# Designing an antibody Fv against a WXG100 family protein

A binder at this site had to deal with a surface that mixed charge with exposed hydrocarbon. Arginines, aspartates and a glutamate lay among small or aliphatic residues on helices, and a proline-containing loop led away into a short strand. Covering such a surface buries nonpolar atoms, which is favorable, but it also strips water from charged groups, which is costly unless the binder supplies suitable partners.

The target was a WXG100 family type VII secretion target from Acrocarpospora, and the sequence used may be one domain of that protein.

Target sequence: MAETANPMHTALLDLRRRLRAELHVVEQALAKADQDMGGGLVWLGPEARRWRDDLGQRRTQIRRAADRLSIAIEDALAGQPSTVAESMADMYRRQMSGRL

Starting antibody Fv, heavy and light chains: VH: DVQLQESGPSLVKPSQTLSLTCSVTGDSKSSDSWSWIRKFPGNRLEYMGFVENSGNAFYNPSLKSRISITRDTSKNQYYLDLNSVTTEDTATYYCANKRLDYWGQGTLVTVSA VL: DIVLTQSPATLSVTPGNSVSLSCRASQSIMIFLHWYQQKSHESPRLLIKYASRLESGIPSRFSGSGSGTDFTLSINSVETEDFGMYFCQQSEGDLPTFGGGTKLEIK

The two are predicted to dock like this:
Amino acid sequence: MAETANPMHTALLDLRRRLRAELHVVEQALAKADQDMGGGLVWLGPEARRWRDDLGQRRTQIRRAADRLSIAIEDALAGQPSTVAESMADMYRRQMSGRL
Amino acid sequence: DVQLQESGPSLVKPSQTLSLTCSVTGDSKSSDSWSWIRKFPGNRLEYMGFVENSGNAFYNPSLKSRISITRDTSKNQYYLDLNSVTTEDTATYYCANKRLDYWGQGTLVTVSA
Amino acid sequence: DIVLTQSPATLSVTPGNSVSLSCRASQSIMIFLHWYQQKSHESPRLLIKYASRLESGIPSRFSGSGSGTDFTLSINSVETEDFGMYFCQQSEGDLPTFGGGTKLEIK
């Protein structure tokens, strides 16, 4: 019996591609914002300093979350073959609730 | 846990085809893709490609005109064929799973007249 | 291809001292950088995956850090069994690539 493309593996690859594209954009934007805040703000009042510190904490939280998600996708991909039997493919499509 | 073992000739003449076999034992069902990597004299590592149990393969573009990676899943064996070898293909050849966390012990192949 | 540049090429150290090995990528590979050890006449052994995750069974004196383009493997209190070659490898691109290696040798 011939095997068919594994819908779960295909979906995980698409998720990885989309995530990497979005993370690249977000990382560039955060690097630009950090450069702007760090480079030109030698003279800071208390409110500007609090904003800079808050931005740094949010940047760290975003990076950590992105790393956890990226690793989770790689672990899930490692658990999925690229092809499966037709019955298994049907099961995965039902689990994902997608119309195909 | 998975064990991989490379086998094949240790000496190949220039212009011939280098053919190696990777035999996989243990929990091979946990992976569906198997890779070949080589290490040149001077410690440079080069990823050569992989084959999925389905037969789909990926090849390093620098080798794609000369390389074929195939499989026989009923024997749990995976094959490397490298055509038209030169002395620059002298290297230690490793097979590994696609994630590169299980490696065979390697086999030195010398290409010499 | 994504080029990984390791430095130094050779690092001599007395056992008990700590060392750091550098790997620099030609473009951002985010956290998709992995470290291997290879001793003479052995196959490569995965030490660290995803820049900083220590592989099961690897001593805690090994650690990794970095993201983007600059990565470091640190060995705290080097032991005699640690001498050998160390390679970085990236998995961000479709073609995995390796660094040129750092030889860790006894001083």

Residues are numbered sequentially along each chain, without a standard antibody scheme. Nothing here was measured: the structures were predicted, and each change in binding reflects how a model rated that variant's interface. In each round, a script made one substitution in the running best, and the variant was compared with that design.

## Round 1: light-chain I31T

Computed binding went down with light-chain I31T. In the starting design, this CDR-L1 isoleucine lay against D67 and I71, a helical turn apart on the target. With threonine, the model could not place the antibody reliably, so there were no new contacts to interpret. Threonine keeps isoleucine's branched shape near the backbone but is shorter and carries a hydroxyl, which probably made it a poorer cover for I71. The starting design remained the running best.

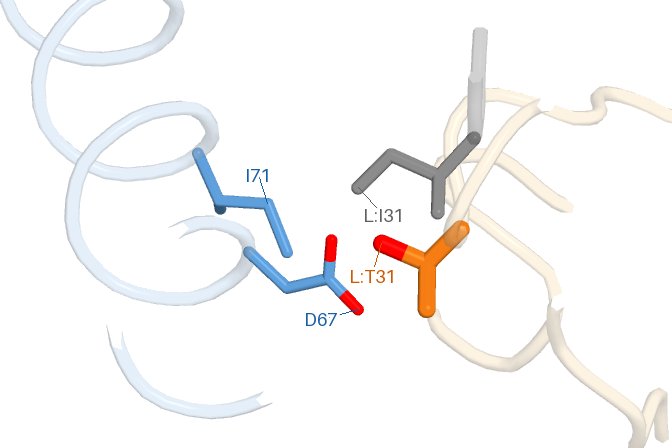
Light-chain I31T beside target D67 and I71, with the old side chain in gray, the new one in orange and target residues in blue. The close-ups each come from a single predicted structure, whose polar contacts are dashed; only those that persist from model to model count as bonds in the text.

## Round 2: heavy-chain D32Y

Heavy-chain D32Y was expected to be a stronger binder and became the running best. The CDR-H1 aspartate had rested against target P81 and hydrogen-bonded to the backbone of S82. Tyrosine gave up that bond and lay across G79 and P81, where the target's helix ran into a loop. Nearby, heavy-chain E52 gained a hydrogen bond to the S82 backbone and heavy-chain N56 gained one to T83, while light-chain R53 lost its salt bridge to D75.

Glycine and proline offer no charged partner to a carboxylate, so a neutral residue may simply have been cheaper to bury there. The neighboring hydrogen bonds could also have contributed.

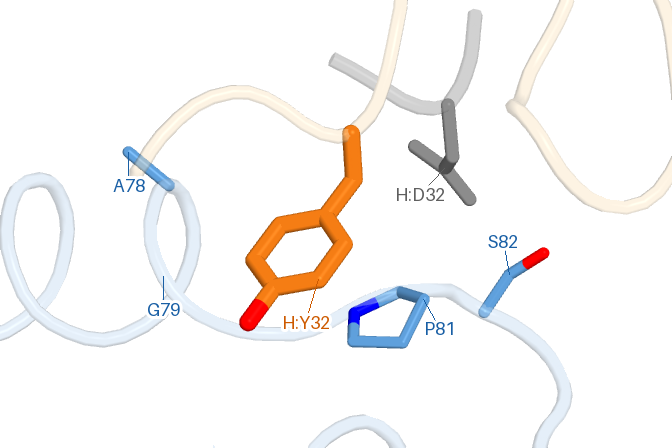
Heavy-chain D32Y with target A78, G79, P81 and S82.

## Round 3: heavy-chain E52D

Shortening the side chain with heavy-chain E52D lowered computed binding. The CDR-H2 glutamate had hydrogen-bonded to target S82 through both the serine's side chain and its backbone. Aspartate kept the former and lost the latter, while heavy-chain Y32 picked up contact with Q80. Since the charge was unchanged, reach was the likely issue: glutamate's extra methylene seemed to let it engage the serine more fully. E52 stayed.

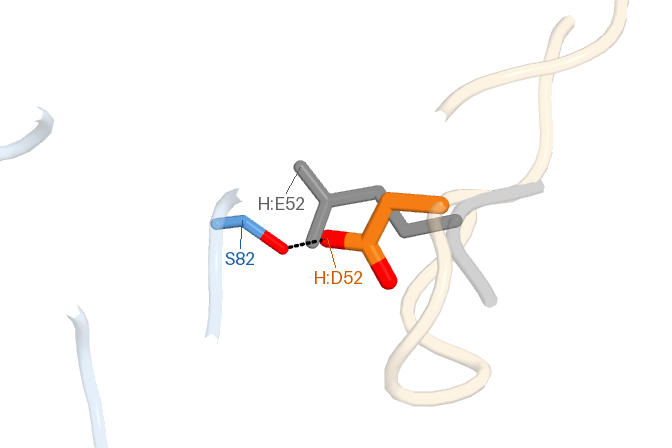
Heavy-chain E52D near target S82, with the old binder overlaid on the new pose.

## Round 4: heavy-chain R99L

The heavy-chain R99L variant was expected to be a weaker binder. In the running best, this CDR-H3 arginine formed a salt bridge with target D75 and leaned against A78. Leucine preserved the contact with alanine but had nothing to offer the aspartate. Arginine can supply both a hydrocarbon stem and a charged tip, and losing the tip probably outweighed any benefit of a more hydrophobic residue. The arginine was kept.

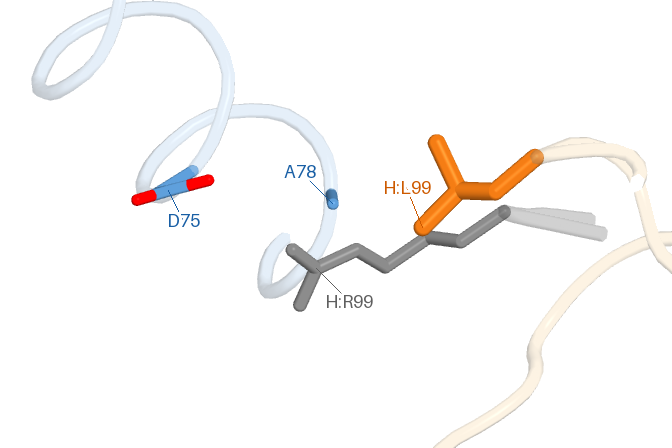
Heavy-chain R99L with target D75 and A78.

## Round 5: heavy-chain S54E

With heavy-chain S54E, computed binding fell. The CDR-H2 serine had only grazed target E3 and T83, and glutamate added P81 to these glancing contacts without forming a firm interaction. Bringing a carboxylate near E3 may have introduced repulsion, although such faint contacts could not settle the cause. The substitution was dropped.

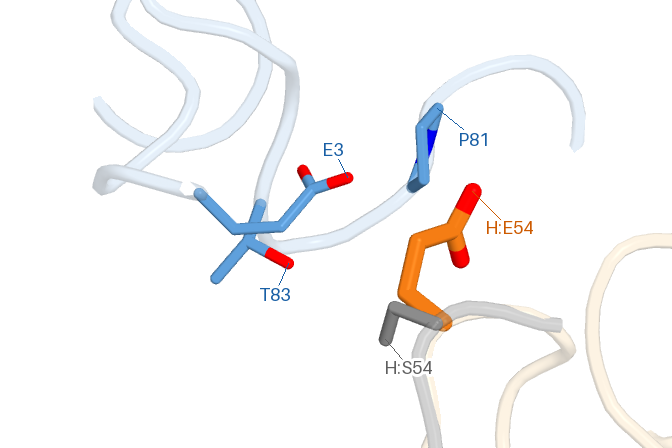
Heavy-chain S54E near target E3, P81 and T83.

## Round 6: light-chain M30D

Computed binding dropped sharply with light-chain M30D. The CDR-L1 methionine had lain along target R20, and the aspartate variant yielded no trustworthy docked structure. An acid beside an arginine can look attractive, but much of arginine's side chain is hydrocarbon. Methionine's long, flexible, nonpolar chain probably suited that surface better than a short, strongly hydrated carboxylate. M30 was retained.

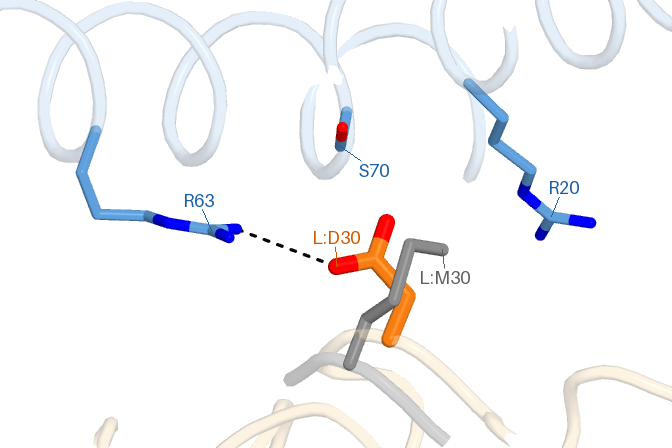
Light-chain M30D with target R20, R63 and S70.

## Round 7: light-chain I31S

Light-chain I31S was expected to be a much weaker binder than the running best. In place of isoleucine's contacts with target D67 and I71, the model offered no dependable arrangement of the complex. Serine removes even more hydrocarbon than threonine and also lacks its branch. The larger penalty was consistent with a need for nonpolar bulk here, and isoleucine stayed.

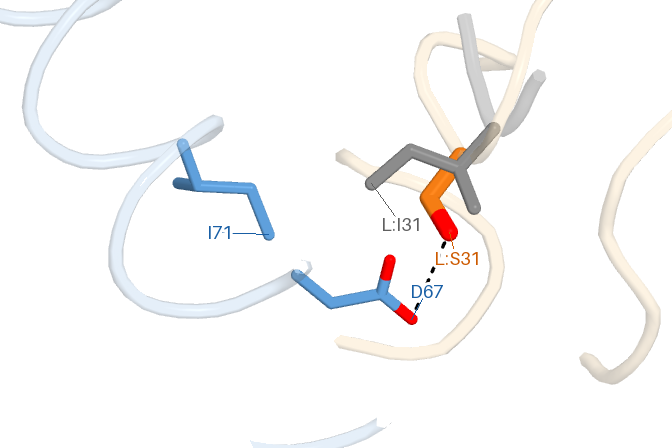
Light-chain I31S beside target D67 and I71.

## Round 8: light-chain I31L

Light-chain I31L also sent computed binding steeply down and was discarded. Again the position of the antibody became uncertain, where isoleucine had fitted against target D67 and I71. Leucine has the same atoms as isoleucine but branches one carbon farther from the backbone, so hydrophobicity alone could not account for the preference. Taken together, the variants suggested that both nonpolar bulk and branching at the beta carbon mattered. Threonine, which kept that branch, had suffered least, though on an earlier running best.

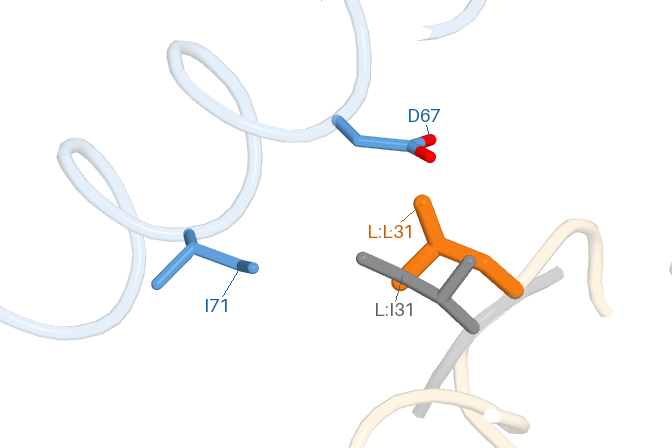
Light-chain I31L beside target D67 and I71.

## Round 9: heavy-chain S30N

Heavy-chain S30N left computed binding essentially unchanged. The CDR-H1 serine had only brushed target A78, and asparagine did the same. This position appeared to sit at the rim of the interface, where one small polar residue could replace another with little consequence. The running best kept its serine.

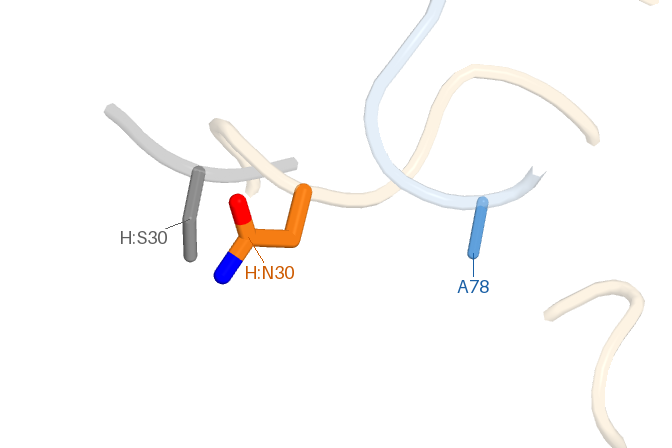
Heavy-chain S30N near target A78.

## Round 10: heavy-chain Y32F

After heavy-chain Y32F, computed binding held about level. Tyrosine had covered target G79 and P81, whereas phenylalanine kept firm contact only with G79. Neither the hydroxyl nor close contact with the proline therefore seemed essential to the gain over aspartate. With no advantage from the substitution, tyrosine remained.

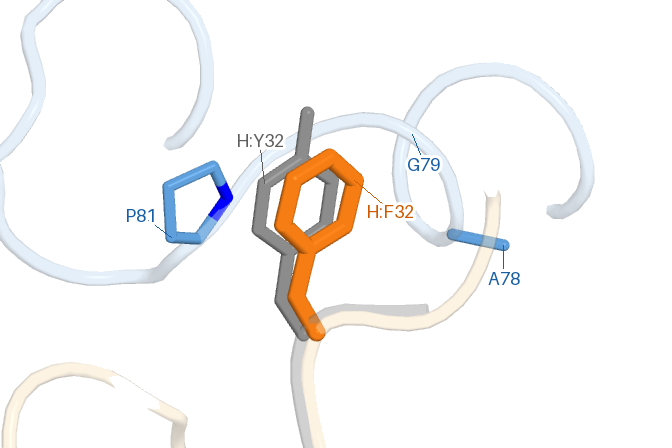
Heavy-chain Y32F with target A78, G79 and P81.

## Round 11: light-chain E92Y

Computed binding rose with light-chain E92Y, which was carried forward. In the running best, this CDR-L3 glutamate had formed a salt bridge with target R20. Tyrosine instead lay against the arginine and made a backbone hydrogen bond with it. An exposed salt bridge competes with water and often contributes little overall. An aromatic ring can cover arginine's stem or stack with its flat, positively charged end, which plausibly made the trade worthwhile.

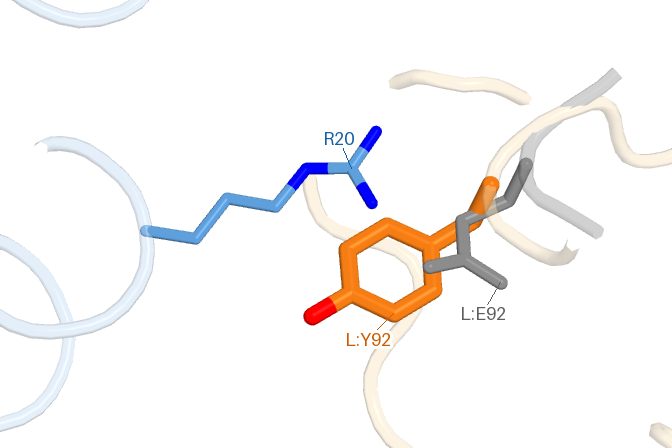
Light-chain E92Y beside target R20.

## Round 12: light-chain Y92D

Light-chain Y92D produced a large fall in computed binding. Aspartate formed a salt bridge with target R20 but lost both the close packing and the backbone hydrogen bond seen with tyrosine. Elsewhere, light-chain F32 gained contact with R20 and light-chain Y50 with E74, without making up the loss. Opposite charge was apparently a poor replacement for broad coverage of the arginine, and Y92 was kept.

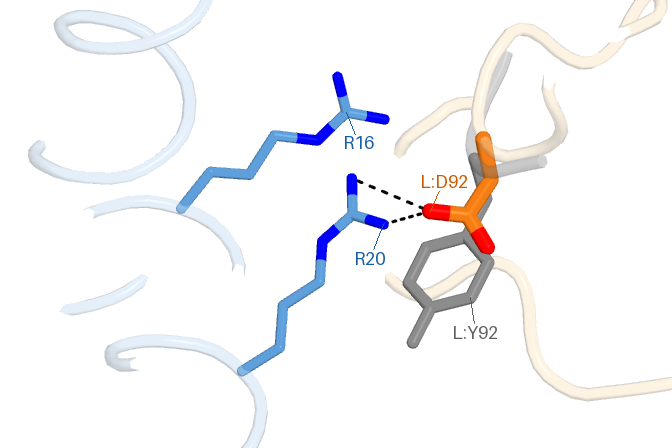
Light-chain Y92D with target R16 and R20.

## Round 13: light-chain Y92N

The light-chain Y92N variant was expected to be a weaker binder, and it was not adopted. Asparagine retained the backbone hydrogen bond with target R20 but no longer lay against that residue. Because the bond survived while computed binding fell, the ring itself probably contributed. Asparagine cost less than the similarly sized aspartate, perhaps because it preserved that bond and carried no charge.

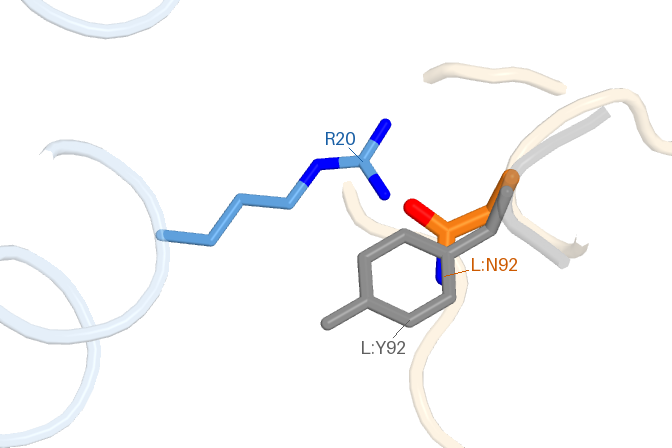
Light-chain Y92N beside target R20.

## Round 14: light-chain F32I

Light-chain F32I raised computed binding and gave a new running best. Phenylalanine and isoleucine both rested against target E74, so the contact at this CDR-L1 position did not itself explain the gain. The differences lay elsewhere: light-chain M30 reached L23, light-chain Y50 gained contact with E74, and heavy-chain N56 hydrogen-bonded to S82, while light-chain R53 lost contact with I71. The smaller side chain may have let the antibody settle more snugly against the helices.

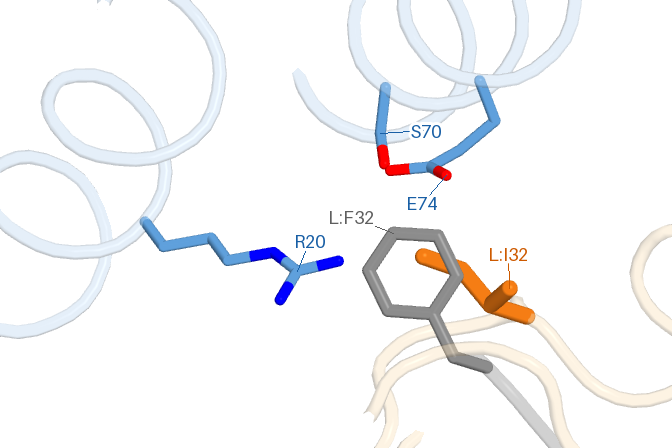
Light-chain F32I with target R20, S70 and E74.

## Round 15: heavy-chain Y32N

Heavy-chain Y32N was expected to bind about as well as the running best, which kept its tyrosine. Where the ring had covered target G79 and P81, asparagine merely skimmed the stretch from A78 to P81. This argued against an aromatic ring being required. Tyrosine, phenylalanine and asparagine are all neutral, so the earlier gain may have come mainly from removing aspartate's charge, although asparagine was tested in a later background.

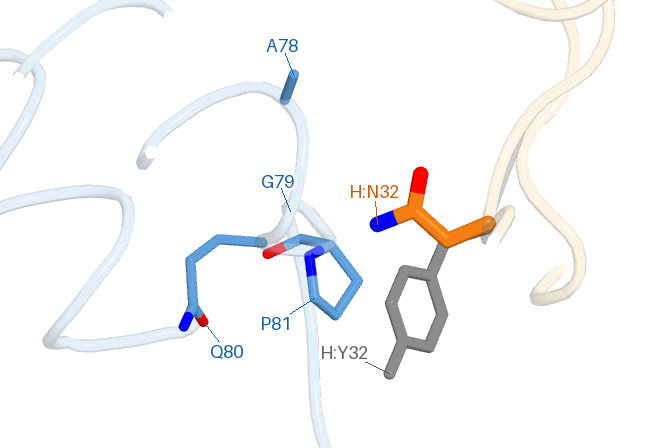
Heavy-chain Y32N with target A78, G79, Q80 and P81.

## Round 16: light-chain Y50R

Computed binding declined with light-chain Y50R. The CDR-L2 tyrosine had lain across target I71 and E74 and hydrogen-bonded to D75. Arginine kept the I71 contact and formed a salt bridge with D75, but lost contact with E74. Light-chain R53, which by then had regained its bridge to D75, lost it again, while light-chain M30 gained contact with A66. The new arginine thus seemed to take over an existing charge pairing at the price of the ring's coverage. Y50 stayed.

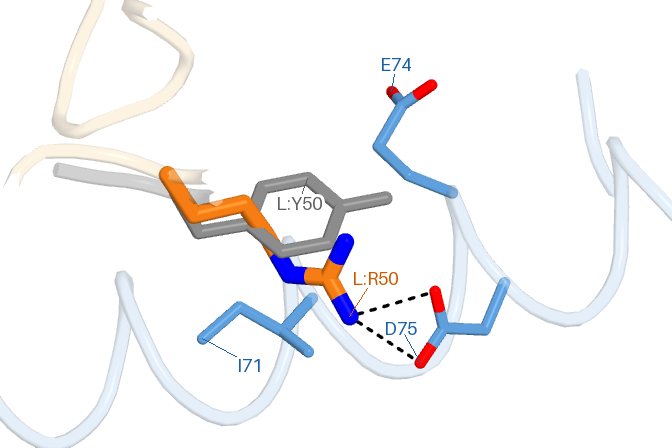
Light-chain Y50R with target I71, E74 and D75.

## Round 17: light-chain D94A

Light-chain D94A made no appreciable difference to computed binding and was not carried forward. The CDR-L3 aspartate had been in only marginal contact with target R16, and alanine made no consistent contact with the target. Light-chain R53 meanwhile exchanged its D75 salt bridge for contact with I71. The loose pairing of D94 with R16 apparently contributed little.

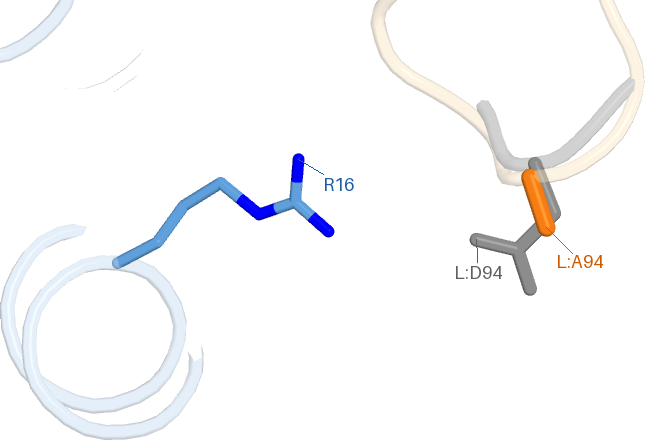
Light-chain D94A near target R16.

## Round 18: light-chain Y92E

Restoring the original residue with light-chain Y92E brought computed binding down, so tyrosine was retained. Glutamate kept the backbone hydrogen bond and close contact with target R20 and added a salt bridge, while light-chain M30 shifted from L23 to R20. A richer set of interactions with the arginine still did not give a better result. The cost of partly burying a carboxylate, or the loss of the L23 contact, may have been responsible. Tyrosine had now been favored over glutamate in two backgrounds.

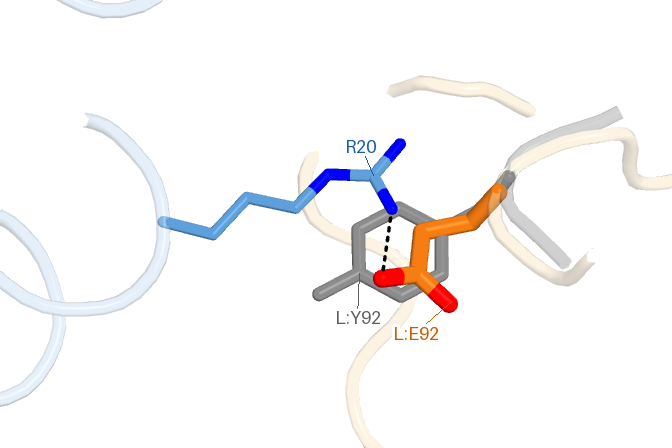
Light-chain Y92E beside target R20.

## The resulting design

The best design overall combined heavy-chain D32Y with light-chain E92Y and F32I. It was expected to be a much stronger binder than the starting Fv, although its predicted interface was only moderately confident.

Final heavy and light chains: VH: DVQLQESGPSLVKPSQTLSLTCSVTGDSKSSYSWSWIRKFPGNRLEYMGFVENSGNAFYNPSLKSRISITRDTSKNQYYLDLNSVTTEDTATYYCANKRLDYWGQGTLVTVSA VL: DIVLTQSPATLSVTPGNSVSLSCRASQSIMIILHWYQQKSHESPRLLIKYASRLESGIPSRFSGSGSGTDFTLSINSVETEDFGMYFCQQSYGDLPTFGGGTKLEIK

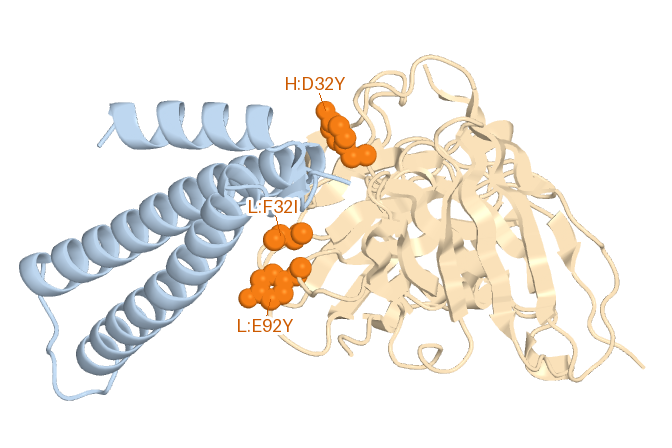
The whole final complex, with the target in pale blue, the binder in pale orange and side chains that differ from the start as orange spheres.

## What this target wants from a binder

On the helices, the predictions favored well-shaped, uncharged side chains. Light-chain position 31 was especially demanding, with isoleucine against target D67 and I71 preferred to threonine, serine and even leucine. Light-chain 30 favored methionine, which ended beside L23, and light-chain 32 favored isoleucine over phenylalanine next to E74. Tyrosine was preferred at light-chain 92, against R20, and at light-chain 50, where it covered I71 and E74 and hydrogen-bonded to D75.

Around the target's loop, the predictions favored a neutral residue at heavy-chain 32 and the reach of glutamate at heavy-chain 52 toward S82. Heavy-chain N56 added hydrogen bonds to S82 and T83, though it was never varied. Arginine was preferred to leucine at heavy-chain 99, near D75 and A78, even though light-chain R53 held the D75 salt bridge in the final model. Heavy-chain 30 and light-chain 94 tolerated the substitutions tried.

The predictions argued against acids at light-chain 30 and 92 and heavy-chain 32 and 54, and against arginine at light-chain 50. On this charged surface, they generally favored covering the target with a side chain of suitable shape over adding a salt bridge.